Substitutions in a nanobody against the TnsA endonuclease C-terminal domain-containing protein

The target is a bacterial TnsA endonuclease C-terminal domain-containing protein, possibly a single domain of it, with this sequence: KKKLAEDWDKLKPKFRAAHRYAADKGWKFKIISETRLYDQYWENINFLKKFRRSHIDAVDQQLLLDTLQKLGQSTINQLPAHLFKDKTNVLKGIHQVWALVAKRMIACDLYCPLTAETVIWVNQNDAFVRNI

The starting nanobody, numbered sequentially rather than by an antibody scheme, was: EVQLQASGGGLVQPGGSLRLSCAASGITFSDYHVSWYRQAPGKQREVVATIIPGGIKFYQDSVEGRFTISRDMAKNTVYLQMNSLKPEDTAVYFCNAQDFDDPDGNYWGQGTQVTVSS

Predicted structure:
Amino acid sequence: KKKLAEDWDKLKPKFRAAHRYAADKGWKFKIISETRLYDQYWENINFLKKFRRSHIDAVDQQLLLDTLQKLGQSTINQLPAHLFKDKTNVLKGIHQVWALVAKRMIACDLYCPLTAETVIWVNQNDAFVRNI
Amino acid sequence: EVQLQASGGGLVQPGGSLRLSCAASGITFSDYHVSWYRQAPGKQREVVATIIPGGIKFYQDSVEGRFTISRDMAKNTVYLQMNSLKPEDTAVYFCNAQDFDDPDGNYWGQGTQVTVSS
């Protein structure tokens, strides 16, 4: 697909390292690894679609992004917990962090399974995390 | 009409296990943040475990490793498997379904009592 080809350019450094390791281990790793990366990427994109149209409170958005920038990186679970003391607000914060990932304001590795421990950082237009 | 039906509470000895169930009608759980809350006498209600749309799970620190939230999409039911129960787990447990993009999309089940006592 055209989107997948454009994503290749954005993800070259990480994918290139995995591809080189596969070449050292033979053709089977190459084929299985590329298929697994595409399947995982597709699953993650489909998950994020659930959050793509979510409303994000403007004050919460600024707090989440500013805090994440100060920290350098965090996780899905830890960032809202750092900002909010009330457990209900933490849950809303988690929803909003996923929405910010879906809107590409927060970056993560879309070729790894997404979990509560997924590492996140502010999207700085690096090729690795810019997805269409 | 949206209804959440929580069940499975009871009296159990320390170290025992219980499985709570929350069955829904009128909504599809896969579209909601579904949480188990608990409230002990004289204390504020607290979230114990959450499963969000797409299936990612979150746990309160005090229950992680002991409790497991899960979902059966065919039965539209969310479970809380509670193992290694402690007296501190004694509370009324409630299920909640929350759509943070819908101001009316917040539904609570009736409580189910869990008592952990010798």

All structures and binding outcomes described here came from computational prediction, and none was measured.

The first variant carried Q98V in the binder's CDR3, where Gln98 had no persistent contact with the target. The substitution was predicted to be neutral, and the starting design remained the template. Val98 formed no lasting contact either, so exchanging a polar amide for a small, branched hydrocarbon appeared to matter little to the interface.

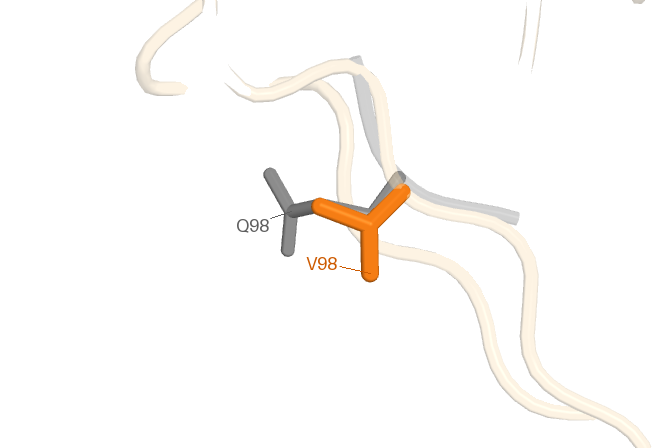
Q98V in close-up, with the old side chain in gray and the new one in orange; target residues, blue in these views, are too distant to appear. The close-ups each come from a single predicted structure, whose polar contacts are dashed; a bond that most other predictions lack is treated as absent in the text.

D101N altered another CDR3 residue. The binder's Asp101 had rested against the target's Ser54 and formed hydrogen bonds with Ser54, His95 and the backbone of His55. Computed binding went down, and the variant could not be placed reliably on the target. Asparagine is nearly the same size as aspartate, but it lacks the charge and replaces one accepting oxygen with a donor group. The site probably depended on the carboxylate's ability to accept hydrogen bonds from several directions.

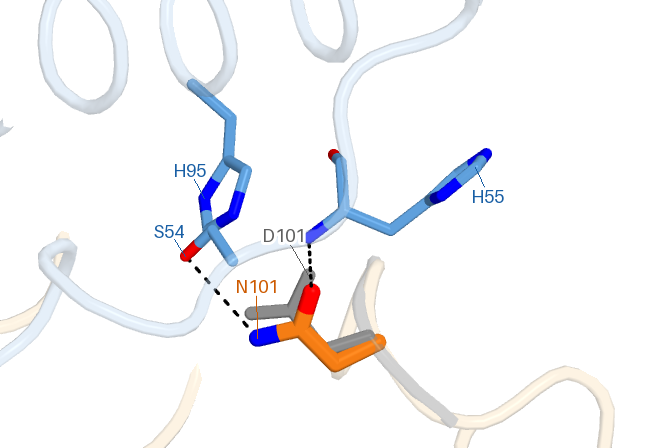
D101N beside the target's Ser54, His55 and His95.

Q98F put an aromatic ring in place of the binder's Gln98, which had not engaged the target in any sustained way. The change was predicted to be deleterious, and the modelled binding mode became uncertain. Contacts did not explain this. Since valine had been tolerated, the bulk of the ring may have disturbed CDR3 itself.

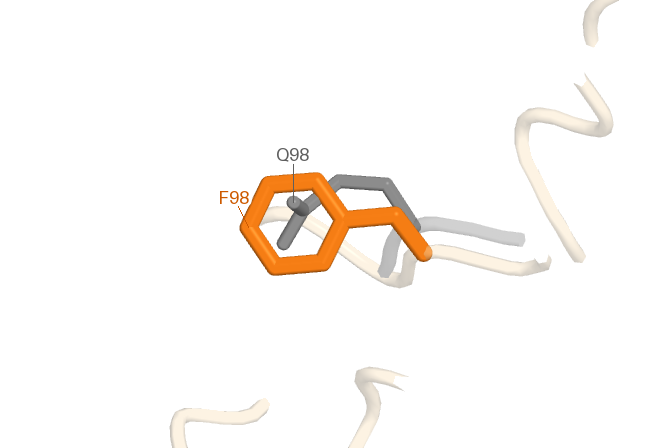
Q98F, with no target residue near enough to be drawn.

P53W changed CDR2 at a point where the binder's Pro53 only grazed the target's Phe47, Lys50 and Phe51. Predicted affinity fell sharply, and no dependable arrangement of the complex emerged. Light contact need not mean spare room: tryptophan may have been too large to fit against this helical surface. Losing the proline ring could also have relaxed the loop that presents the binder's Ile52 and Ile56.

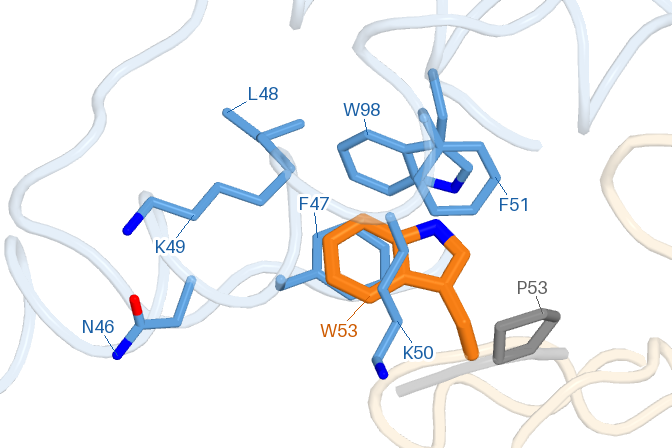
P53W overlaid on the template's pose, among target residues including Phe47, Lys50, Phe51 and Trp98.

F58K replaced the binder's Phe58, a CDR2 residue whose ring lay against the target's Ile76, Asn77, Ile94 and Ala116. This was predicted to be harmful, and the variant's position on the target was poorly defined. The patch is mostly nonpolar. A flexible lysine probably covered it less well than a flat ring, while bringing a charge that is costly to shield from water.

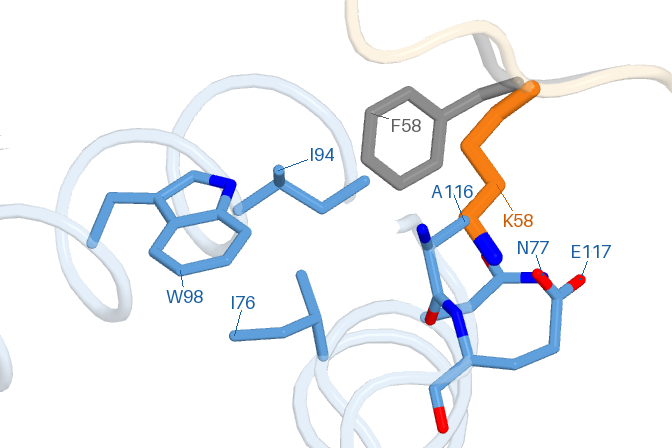
F58K overlaid on the template's pose, near the target's Ile76, Asn77, Ile94, Trp98, Ala116 and Glu117.

F100Y added a hydroxyl to the binder's Phe100, the CDR3 ring that sat on the target's Leu91, Lys92 and His95. Computed binding dropped, with no trustworthy pose for the variant. Those three target residues lie close together on a helix and offer a leucine, the hydrocarbon stem of a lysine and an imidazole ring to pack against. The hydroxyl may have crowded that surface or been buried without a partner.

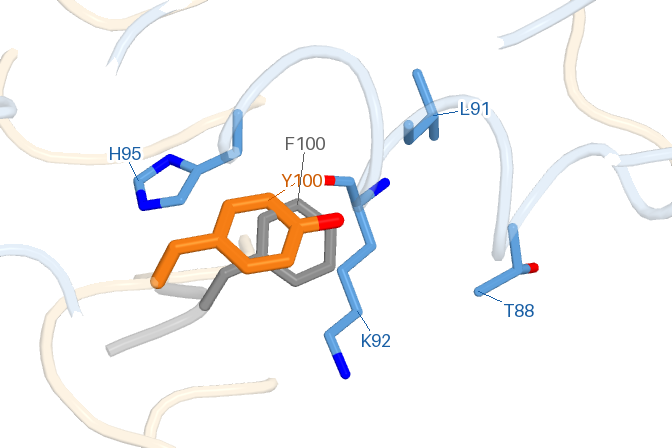
F100Y overlaid on the template's pose, with the target's Thr88, Leu91, Lys92 and His95.

Q98I returned to the binder's Gln98, which had no stable partner on the target. The substitution was predicted to be advantageous, and this variant became the template. Ile98 made no sustained contact with the target, so the interface offered no direct explanation. One possibility is that isoleucine supported the CDR3 conformation, filling a space within the nanobody better than valine without the bulk of phenylalanine.

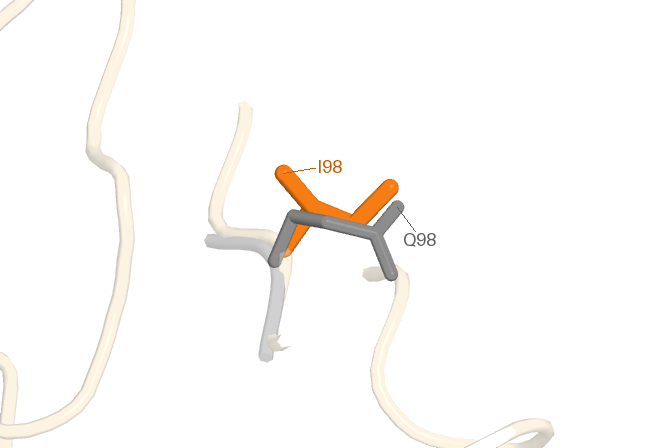
Q98I, with no target residue within drawing range.

I56T was made on the new template, in which the binder's Ile56 in CDR2 nestled among the target's Phe47, Trp98, Leu114 and Thr115. It was predicted to be severely damaging, and the variant had no well-determined placement. Threonine keeps the branching of isoleucine but is shorter and carries a hydroxyl. It probably left this largely hydrophobic pocket underfilled and put a polar group where hydrocarbon was favored.

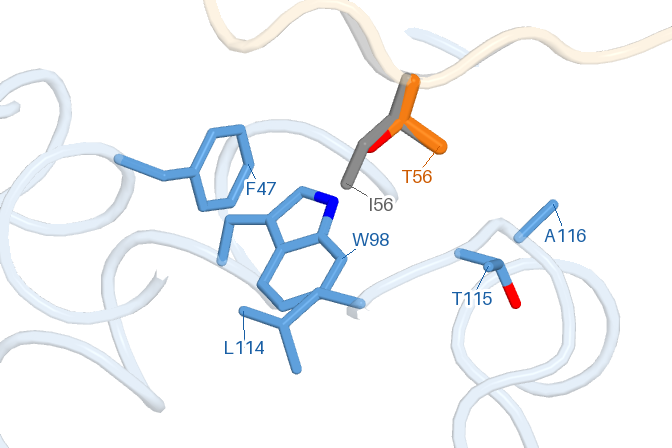
I56T overlaid on the template's pose, with the target's Phe47, Trp98, Leu114, Thr115 and Ala116.

F100H exchanged the binder's Phe100, in contact with the target's Leu91, Lys92 and His95, for a different aromatic residue. Predicted affinity fell steeply, and the geometry of the complex was left in doubt. Histidine is smaller and much more polar than phenylalanine. Together with the tyrosine result, this suggested that aromatic character alone was insufficient and that the helix favored a wholly nonpolar ring.

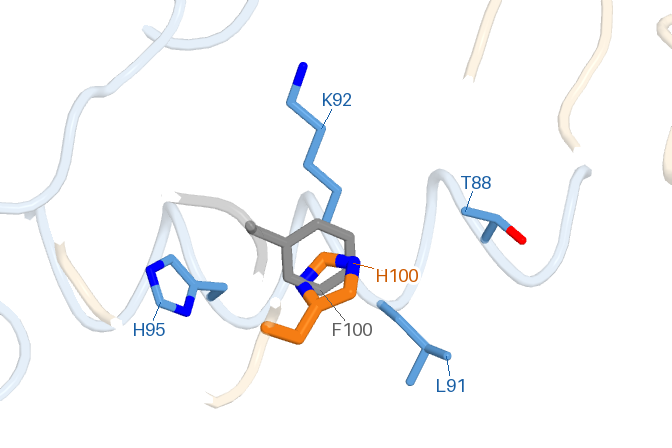
F100H next to the target's Thr88, Leu91, Lys92 and His95.

I56E introduced a carboxylate where the binder's Ile56 had met the target's Phe47, Trp98, Leu114 and Thr115. The change was predicted to be strongly deleterious, and no reliable docking arrangement was found. None of those target residues offers a positive side chain. Glutamate would probably have had to shed water with little compensation, in addition to giving up the hydrophobic fit of isoleucine.

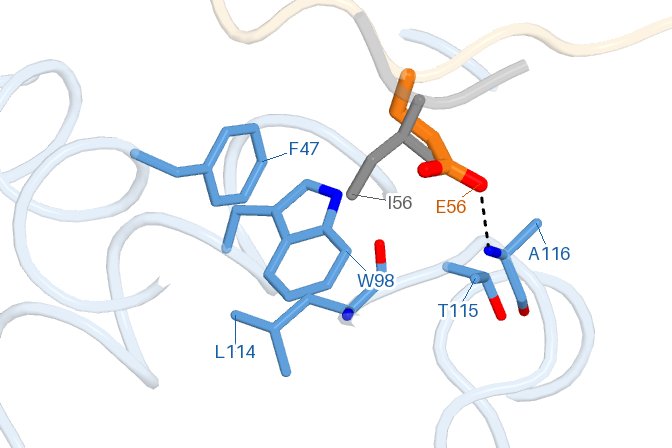
Glutamate and isoleucine compared in I56E, near the target's Phe47, Trp98, Leu114, Thr115 and Ala116.

D101P replaced the binder's Asp101, the hydrogen-bonding partner of the target's Ser54, His95 and His55 backbone. Computed binding went down by a large margin, and the variant did not settle into a credible pose. A proline side chain can form none of those bonds, and it also restricts the backbone. Either effect could explain why the predicted loss was greater than with asparagine, which had at least kept a polar group.

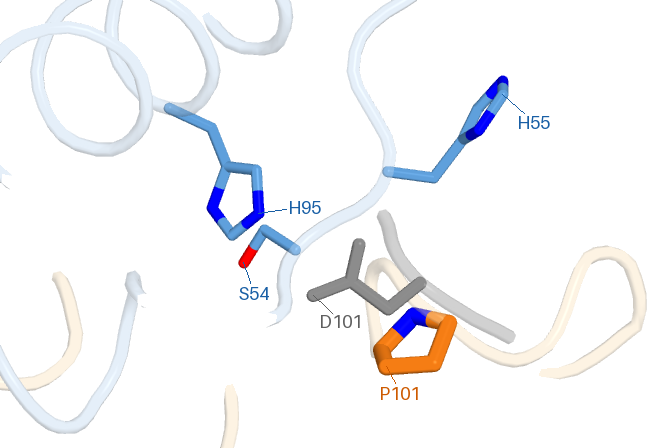
D101P overlaid on the template's pose, with the target's Ser54, His55 and His95.

S35L enlarged the binder's Ser35, a CDR1 residue that only brushed the target's Leu91. It was predicted to be harmful, and the template was kept. Leu35 did pack against Leu91, so the added contact did not account for the result. The larger side chain may have crowded its neighbors in the nanobody, since the binder's Thr50 and Phe100 already converged on the same target leucine.

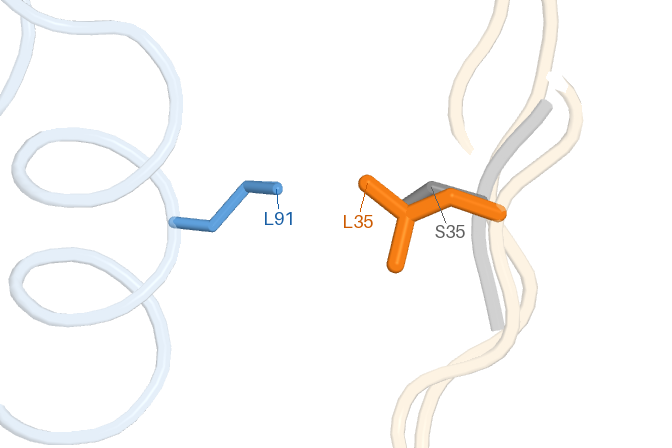
S35L and the target's Leu91.

F58Y added a hydroxyl to the binder's Phe58, which had been in contact with the target's Ile76, Asn77, Ile94 and Ala116. Predicted affinity rose, and the substitution joined Q98I in the template. Tyr58 no longer packed against Asn77, but it stayed on Ile76, Ile94 and Ala116 and gained a hydrogen bond to the target's Trp98. Unlike lysine, tyrosine preserved the ring and probably benefited from a polar partner within reach of its tip. The same chemical change had been unfavorable at binder position 100, which suggests that the value of a hydroxyl depends on its immediate surroundings.

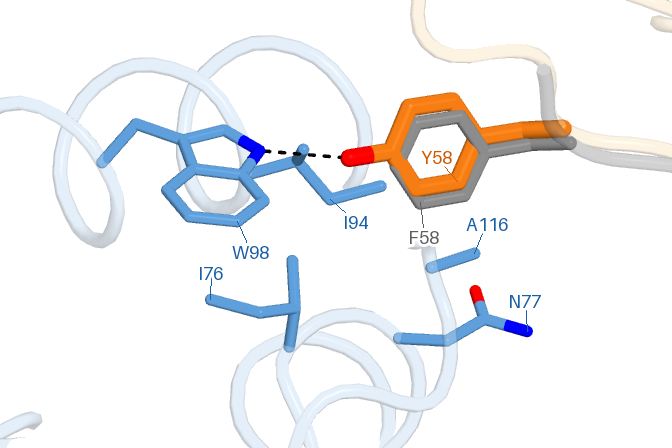
F58Y with the target's Ile76, Asn77, Ile94, Trp98 and Ala116.

H33F changed the binder's His33 in CDR1, which both lay against the target's His95 and formed a hydrogen bond with it. The substitution was predicted to be beneficial and was carried into the template. Phe33 gave up the hydrogen bond, kept the packing with His95 and also reached the target's Phe51. Nearby, the binder's Pro53 now packed against the target's Lys50. Broader nonpolar contact probably outweighed the lost bond, particularly as His95 still had the binder's Asp101 as a polar partner.

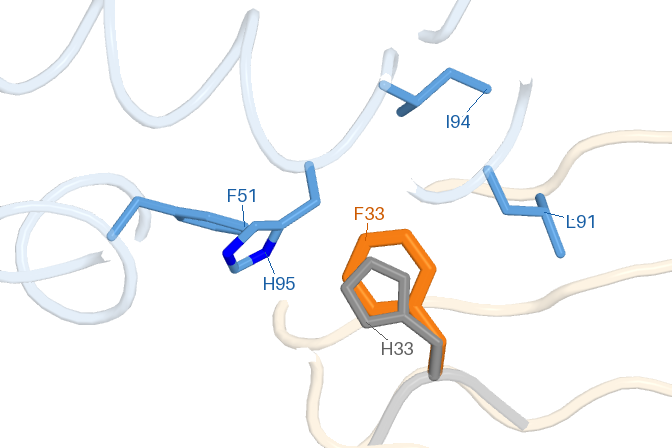
H33F among the target's Phe51, Leu91, Ile94 and His95.

I56N placed a neutral amide at the binder's Ile56, which had filled the space between the target's Phe47, Trp98, Leu114 and Thr115. Computed binding went down, and the template was unchanged. Asn56 still touched Phe47 and formed a hydrogen bond to the backbone of Leu114, but it lost the packing against Trp98, Leu114 and Thr115. The new bond apparently could not replace that hydrophobic contact. The loss was less severe than with threonine or glutamate, although those had been tried on an earlier template.

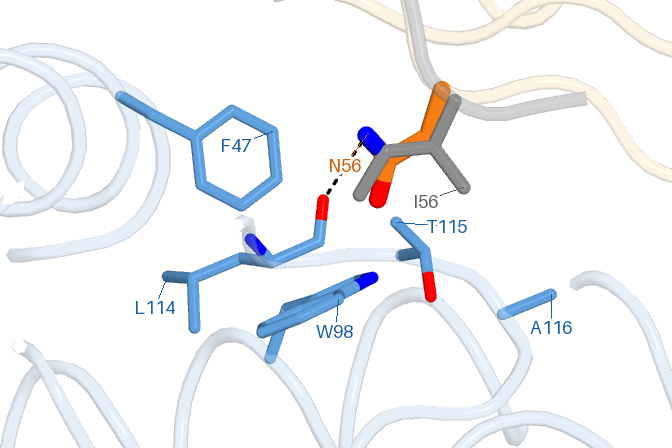
I56N with the target's Phe47, Trp98, Leu114, Thr115 and Ala116.

The best design overall was H33F/F58Y/Q98I. It was predicted to bind far better than the starting nanobody, although its modelled interface carried only moderate confidence. Its sequence was: EVQLQASGGGLVQPGGSLRLSCAASGITFSDYFVSWYRQAPGKQREVVATIIPGGIKYYQDSVEGRFTISRDMAKNTVYLQMNSLKPEDTAVYFCNAIDFDDPDGNYWGQGTQVTVSS

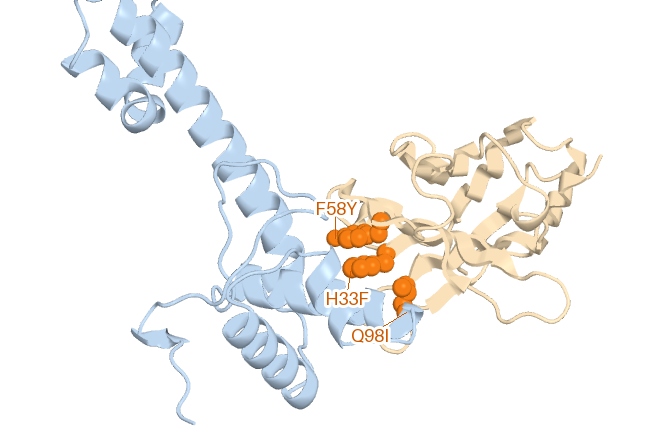
The final complex, with the target in pale blue, the binder in pale orange and the side chains that differ from the start as orange spheres.

The predictions favored a binder that covered this target's nonpolar surfaces and placed polar groups selectively. In CDR2, hydrophobic Ile56 suited the pocket formed by the target's Phe47, Trp98, Leu114 and Thr115, while Tyr58 supplied a ring for the target's Ile76, Ile94 and Ala116 and a hydroxyl for its Trp98. Around the target's His95, the preferred binder residues were the nonpolar rings of Phe33 and Phe100, together with the carboxylate of Asp101, which also engaged the target's Ser54 and His55. Isoleucine was the best residue tried at binder position 98, despite having no steady target contact. The final model also showed the binder's Ile52 on the target's Phe47, Thr50 on the target's Leu91, and framework Val47 and Glu46 at the target's Lys87, the glutamate through a salt bridge; none of these binder positions was varied.

On the binder, the predictions argued against polar or charged residues at 56, lysine at 58, polar rings at 100 and loss of the carboxylate at 101. They also disfavored tryptophan for Pro53, leucine for Ser35 and phenylalanine at 98, so a position with little or no target contact was not necessarily free to take a larger side chain.